Client: The target is a Mor transcription activator domain-containing protein from Neisseria.

Target sequence: MKLPKLTPENLPTVRPYLPDTFLQLETVAGTQTALLLVSEHGGEQFPVAKGATVQGRRRNARITALVGEAAALRLAAYGQQRNIAIPACRKARKVLRNREIRAAYDMAEGSGMTAAALARRYGLNQRAIFNILKRNE

Starting minibinder: HMTDPELAKYLLGKIQELMADPKLSYEEIKAIGEALIERAKSLPVEPANFLIGLIEDHIEAAKKKANQ

Backbone model:
């Protein structure tokens, strides 16, 4: 089951759960670029070329097309060893999923949307659903 | 005028009716589902995402059944 994506709208609500590597990318390249990288390449080692030479920019054509030249140059400077690790941000995204499960359980009270149904839908067991319902995230 | 919790419960009931009706064609499921999605978008993000996910999964299942 895919976890919810991080978006500009939900990001402030899950900042305590973000890994330091996300915060570093955000500082280097801006929030929009960090979110785009997580969405497209979360959990990957993403190659960047060093420097701003013509050859470096040619090697970065793909990331430049994705994030723009200014962000690509900042990422290339940051990635001194040609690769940057893009976080999957699974902890933060699990918090978003758990909030969705709680909202579904609350709206379905008395209408047949059970912990068992939520377990089947989200690929969890019922114990995990009840543990999620007890958390305050 | 419905509150957000009232609207969410109403839409969940309509989605459950949509999912339970064996007589609907794929085209009917898609049309009804898309209208319900538009209504769900006015809710807070968590209930909206849950309801939209239910509808989209049902539309996709109906599409697969219609293609086979």
């Amino acid at each position: 089951m895919k976890l919810p994506k991080l978006t500009p709208e939900n990001l402030p609500t899950v900042r305590p759960y973000l890994p330091d590597t996300f915060l570093q990318l955000e500082t280097v390249a801006g929030t929009q670029t960090a979110l785009l990288l997580v969405s497209e390449h979360g959990g990957e080692q993403f190659p960047v070329a060093k420097g701003a030479t013509v050859q470096g920019r040619r090697r970065n054509a793909r990331i430049t097309a994705l994030v723009g030249e200014a962000a690509a140059l900042r990422l290339a400077a940051y990635g001194q060893q040609r690769n940057i690790a893009i976080p999957a941000c699974r902890k933060a995204r699990k918090v978003l999923r758990n909030r969705e499960i709680r909202a579904a359980y609350d709206m379905a009270e008395g209408s047949g949307m059970t912990a068992a149904a939520l377990a089947r839908r989200y690929g969890l067991n019922q114990r995990a659903i009840f543990n999620i319902l007890k958390r305050n995230e | 005028h419905m509150t957000d919790p009232e609207l969410a419960k109403y839409l969940l009931g309509k989605i459950q009716e949509l999912m339970a009706d064996p007589k609907l064609s794929y085209e009917e499921i898609k049309a009804i589902g898309e209208a319900l999605i538009e209504r769900a978008k006015s809710l807070p993000v968590e209930p909206a995402n849950f309801l939209i996910g239910l509808i989209e999964d049902h539309i996709e299942a109906a599409k697969k059944k219609a293609n086979q």

Consultant: Every structure and outcome here is predicted, and none is measured.

Client: Does K9W leave the binder's affinity intact?

Consultant: No, predicted affinity drops. K9, in helix 1, rests against target M107, whereas the tryptophan mutant has no reliable placement to explain the loss. The starting design remains the parent sequence.

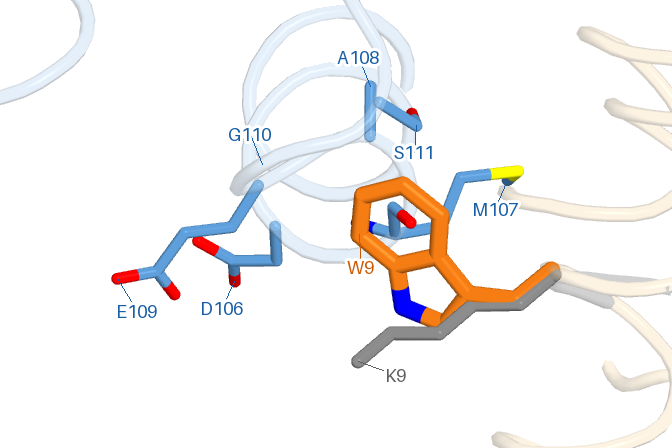
K9W overlaid on the earlier pose, with the old side chain gray, the new one orange, and target residues including M107 and E109 blue. The close-ups each come from a single predicted structure, whose polar contacts are dashed; the text counts only contacts that most of the models share.

Client: What would you expect L12F to do to binding strength?

Consultant: Probably nothing. In the model, this helix 1 phenylalanine keeps leucine's contacts with target M107 and A108 and adds M113, without evident benefit. L12 stays.

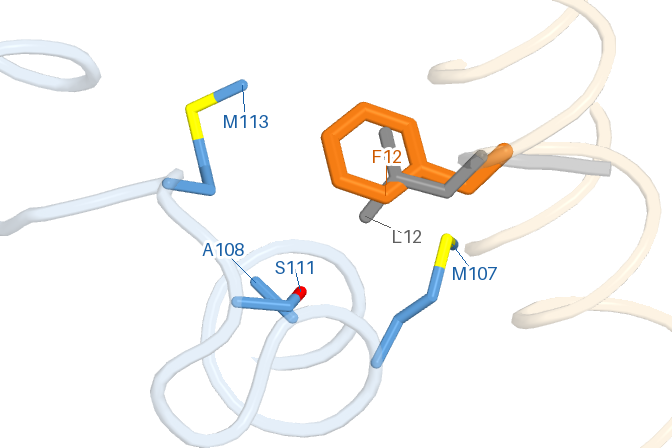
L12F beside target M107, A108 and M113.

Client: Tighter or looser binding after K9R, L12F, F50M and L54V?

Consultant: Much looser, as predicted, so none is kept. In helix 3, F50 nestles among target residues including A104, L118 and Y122, while L54 meets target R121. The mutant has no dependable pose. Losing the ring may matter, but no mutation is isolated.

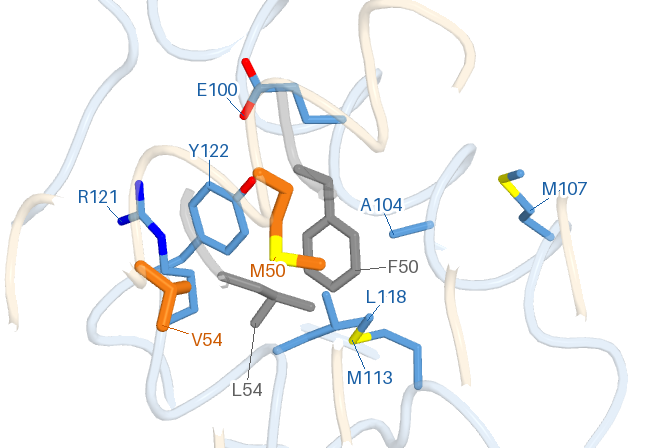
F50M and L54V near target L118, R121 and Y122.

Client: Estimate whether Q16F improves, impairs or maintains binding.

Consultant: It likely improves binding. Q16, in helix 1, only grazes target S111, while phenylalanine covers the nonpolar M113 and A117. The binder also shifts: D4 and P44 reach target M107 and M19 reaches target R120, while L12 and E46 lose contacts. The gain may reflect this whole rearrangement. Q16F joins the parent sequence.

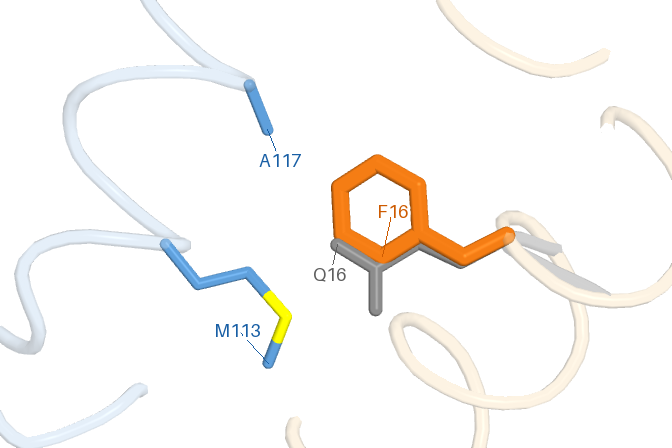
Q16F near target M113 and A117, with the old binder overlaid on the new pose.

Client: Where does the P47V mutant stand relative to the parent sequence?

Consultant: Ahead in predicted binding, so it is carried forward. This helix 3 position trades target A104 for A103 while keeping M107, and binder F50 gains target Y122. Branched, nonpolar valine may fit this patch better.

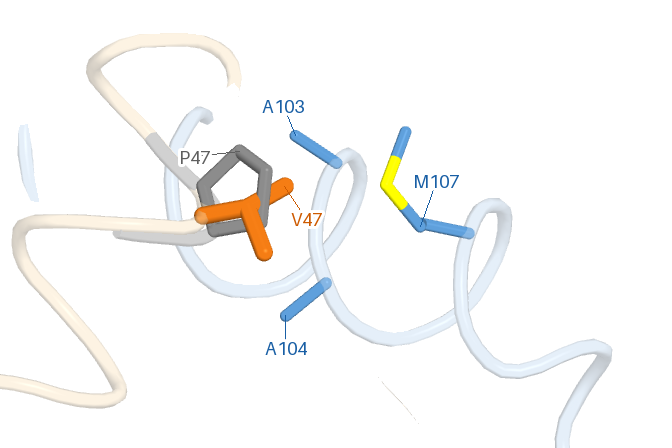
P47V beside target A103, A104 and M107.

Client: Does K9G leave affinity intact?

Consultant: No, computed affinity drops. K9 now lies against target A108 and forms a salt bridge with E109. Glycine loses both, and binder F50 loses target Y122. The missing charge pair and a more flexible helix could each contribute. K9 stays.

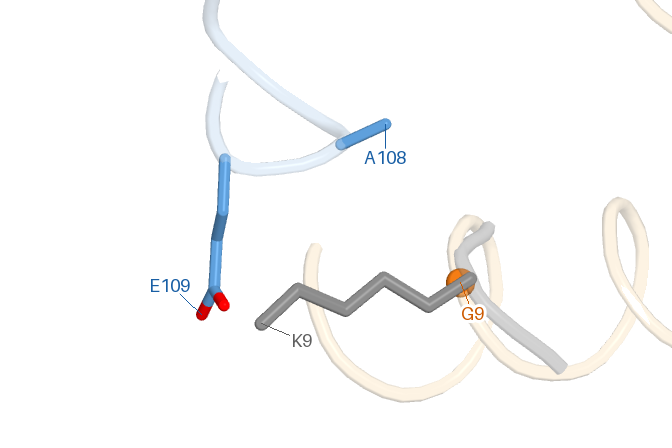
K9G beside target A108 and E109.

Client: What should F50Y do to binding strength?

Consultant: Probably weaken it greatly. F50 sits among target A104, A117, L118, R121 and Y122, and the mutant finds no convincing pose. This largely nonpolar pocket may accommodate a hydroxyl poorly. F50 stays.

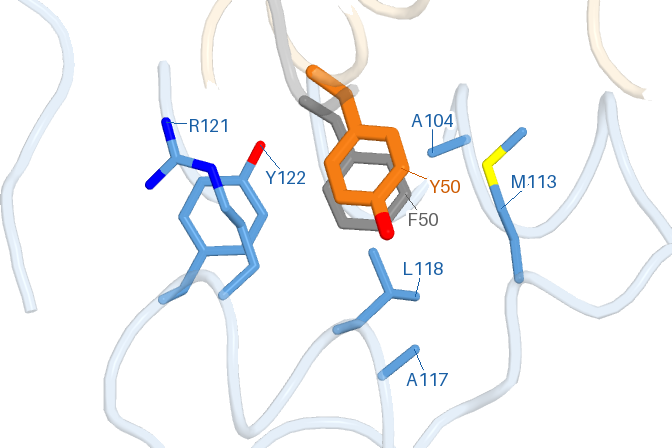
F50Y among target A104, L118, R121 and Y122.

Client: Tighter or looser after F16K, L24E, V47A and H58N?

Consultant: Far looser in the prediction, so all are dropped. F16 and V47 cover nonpolar target surface, while loop residue L24 and helix 3 residue H58 make no lasting target contact. Reduced hydrophobic packing is plausible, but the mutant cannot be placed reliably.

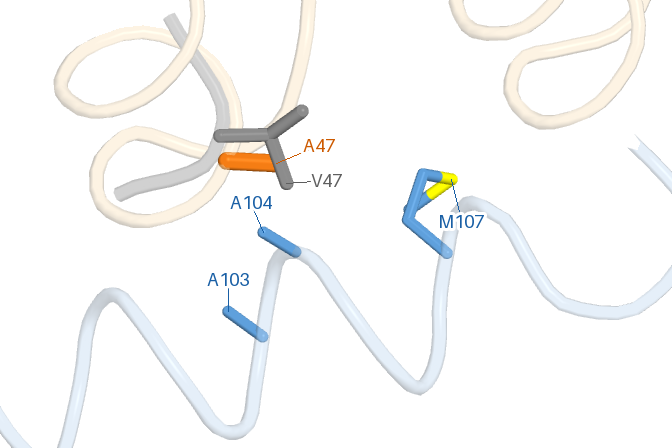
V47A near target A103, A104 and M107.

Client: Would P5K, F16H, K23E and V47A together improve, impair or maintain binding?

Consultant: Likely impair it severely. H16 loses target A117, A47 loses target A103, and binder K9 loses its packing against target A108 and E109. Position 5 still meets target M107, and loop position 23 stays off the interface. Thinner packing may explain the drop, and the parent sequence stands.

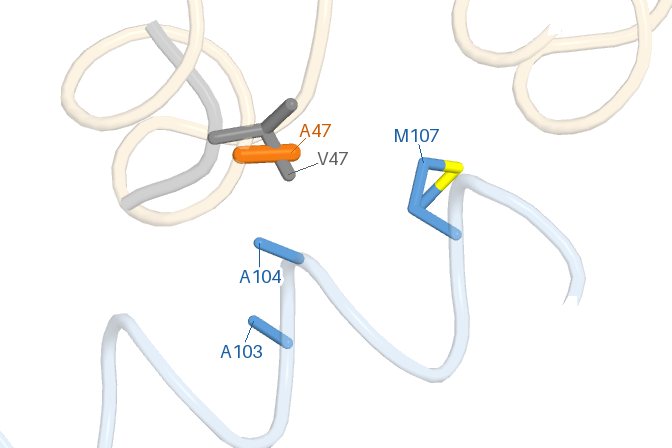
V47A with target A103, A104 and M107.

Client: Where does K9F stand against the parent sequence?

Consultant: Far behind in predicted binding, so K9 stays. The salt bridge to target E109 disappears and the binder docks differently, with F9 against target N60, A72, L73 and A76. Those contacts apparently cannot replace the original site.

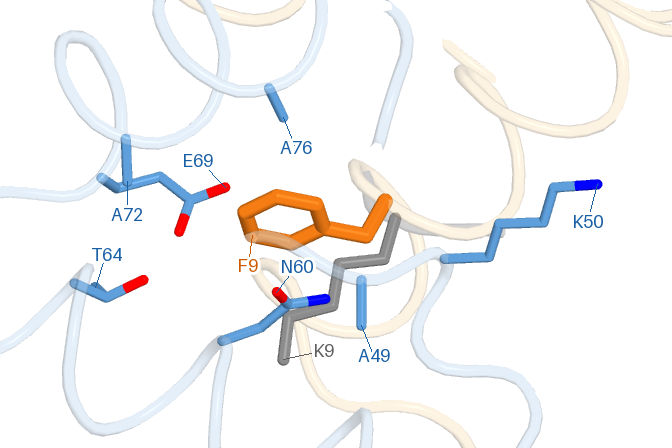
K9F near target N60, A72 and A76, with the old binder overlaid on the new pose.

Client: Does F16S leave affinity intact?

Consultant: Yes, predicted affinity is about the same. Serine loses target A117 and only brushes M113, but binder L12 now settles against target M113, perhaps compensating. A ring at position 16 therefore seems dispensable, though the parent sequence keeps F16.

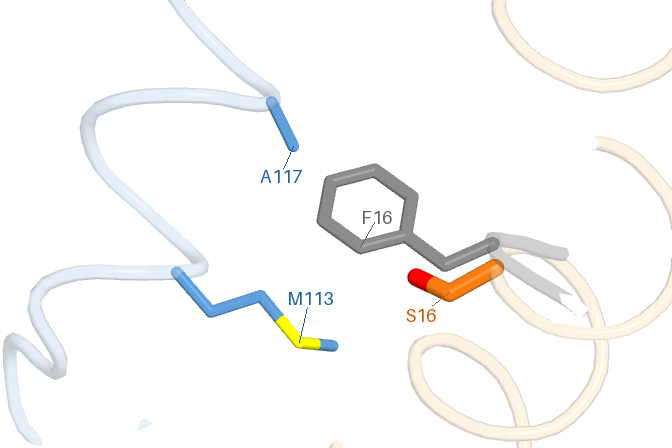
F16S beside target M113 and A117.

Client: What would you expect from L12F in this parent sequence?

Consultant: Probably weaker binding. Leucine skims target M113, T114 and A117; phenylalanine skims only T114, and binder F16 loses target A117. The two rings, a helical turn apart, may compete for space here. L12 stays.

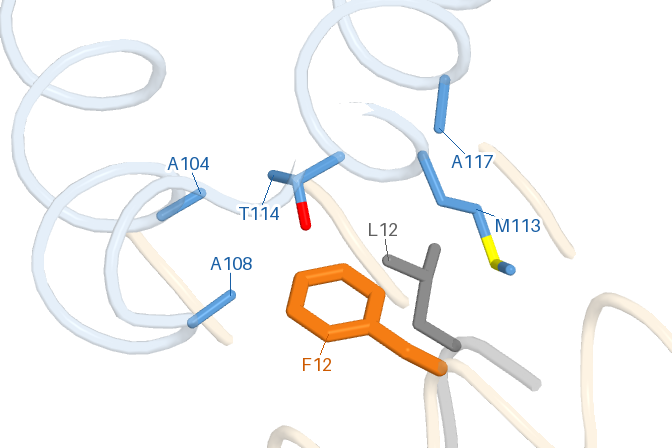
L12F near target M113, T114 and A117.

Client: Tighter or looser after A8F, L12F, M19E and A61I?

Consultant: Tighter, by prediction, and all four enter the parent sequence. Along helix 1, F8 adds target A108 to the M107 contact, F12 lies against target M113, T114 and A117, and E19 replaces methionine's packing with a salt bridge to target R120. I61 has no persistent target contact, and binder K9 and F16 lose some packing. L12F alone is unfavorable, so its effect seems to depend on its neighbors, and no single mutation earns the credit.

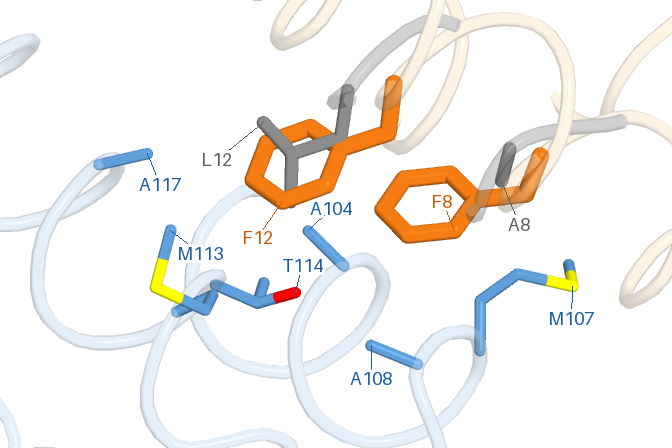
L12F and A8F near target M107, A108, M113 and A117.

Client: Estimate whether F50W improves, impairs or maintains binding.

Consultant: It likely impairs binding. Tryptophan keeps the pocket contacts and adds target T114, but the salt bridges from binder K9 and E19 vanish, as does binder N49's hydrogen bond to target E100. The larger ring may nudge these polar pairs apart. F50 stays.

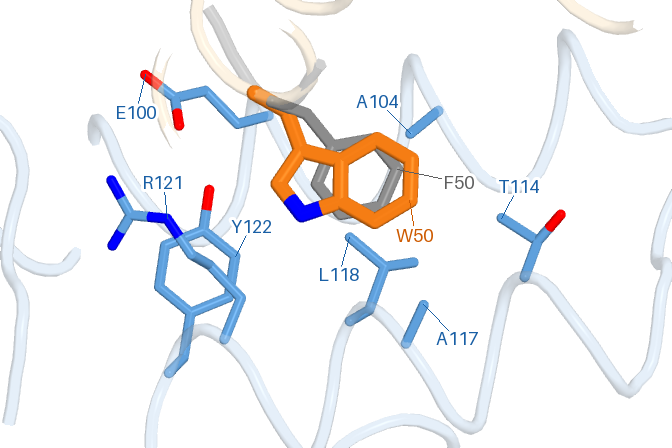
F50W among target T114, L118, R121 and Y122.

Client: Where does a mutant with F8Y, K9Q, F12W and L54K stand?

Consultant: Far behind the parent sequence in predicted binding, so it is set aside. The new rings keep the same partners, but Q9 loses the bridge to target E109. K54 replaces leucine's packing against target R121 with a positive charge near target R120, which loses its bridge to binder E19. Charge looks the likelier problem, though it is not isolated.

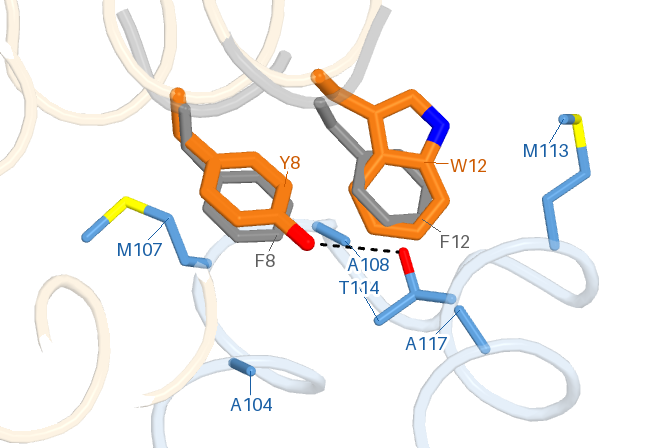
F8Y and F12W near target M107, A108, M113 and A117.

Client: Do F12S, P44R, V47L and F50H leave affinity intact?

Consultant: No, modelled affinity falls sharply, and none is kept. The binder shifts: S12 leaves the target, loop residue R44 loses target M107, and H50 hydrogen-bonds to target Y122 but loses A117, L118 and R121. L47 keeps valine's partners, while the K9 and E19 bridges break. Polar replacements probably suit these greasy surfaces poorly.

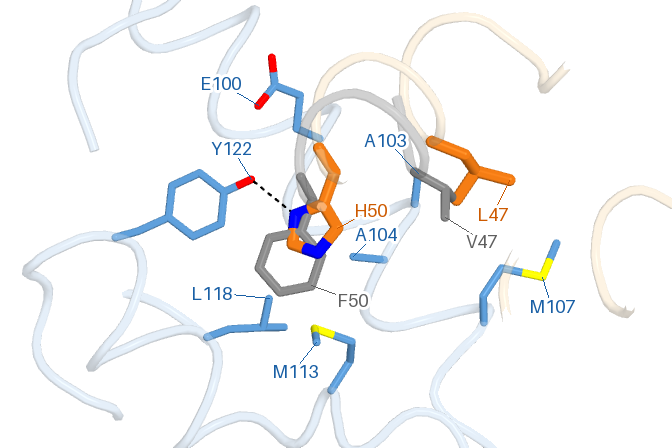
F50H and V47L near target A103, M107 and Y122.

Client: What should P5E, F8R, E46F and V47L do to binding?

Consultant: Probably weaken it greatly, so the parent sequence stands. Binder P5, F8 and V47 surround target M107, and E46 lies against target R99 and E100. Charges around the methionine may be costly, but without a trustworthy mutant pose the cause stays open.

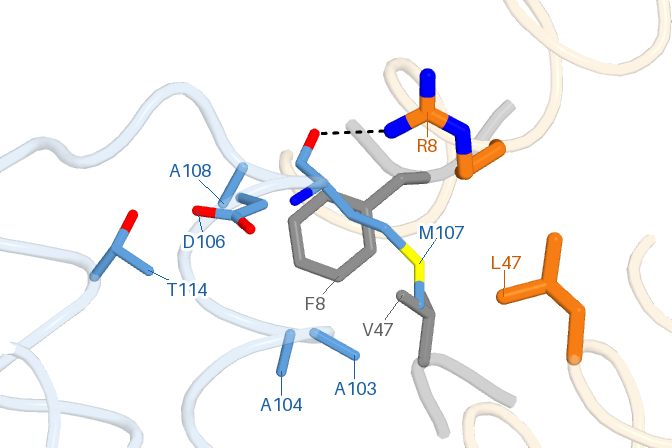
F8R and V47L near target A103, M107 and A108.

Client: Tighter or looser after D4S?

Consultant: Neither, really, in the prediction. Both residues touch target M107 from helix 1, suggesting the charge matters little here. D4 stays.

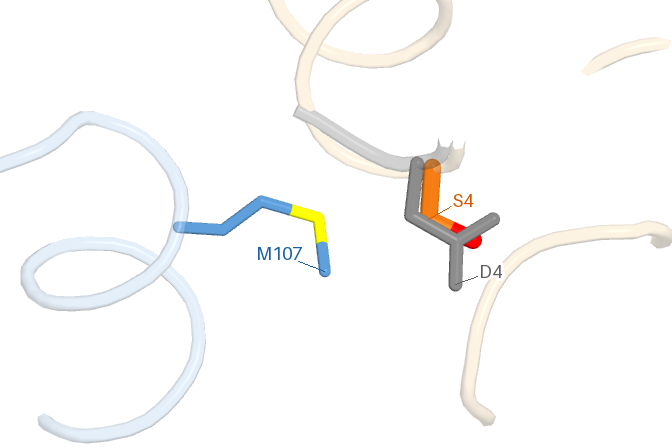
D4S beside target M107.

Client: Which design is best overall?

Consultant: The one carrying A8F, L12F, Q16F, M19E, P47V and A61I, which is predicted to bind far better than the start, with a confidently modelled interface.

Its sequence: HMTDPELFKYLFGKIFELEADPKLSYEEIKAIGEALIERAKSLPVEVANFLIGLIEDHIEIAKKKANQ

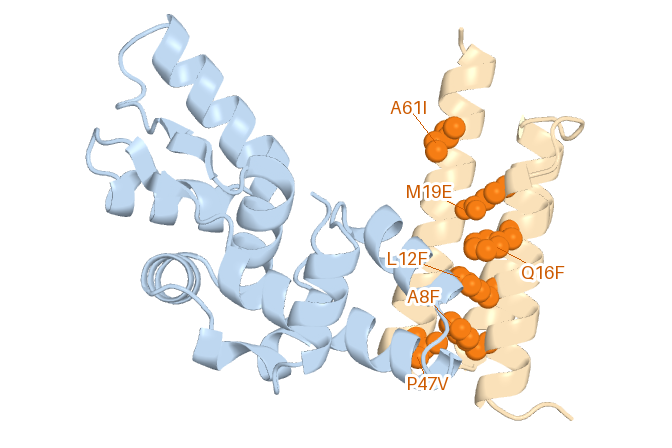
The final complex, with the target pale blue, the binder pale orange, and side chains that differ from the start as orange spheres.

Client: What does this target want from a binder?

Consultant: The predictions favor a nonpolar center bordered by complementary charges. Binder F50 fills the pocket formed by target A104, A117, L118, R121 and Y122, and outperforms both tyrosine and tryptophan. Compact V47 and aromatic F8 flank target M107, while F12, given suitable neighbors, covers target M113, T114 and A117. Around them, binder K9 pairs with target E109, E19 with target R120, and D57 with target K2 and R121, while N49 hydrogen-bonds to target E100. Binder positions 4 and 16 each tolerate serine in the setting tried.

The predictions argue against replacing K9 or F50 and, less certainly because those mutations come in groups, against shrinking V47, putting charges on the nonpolar patch, or placing a positive side chain near target R120.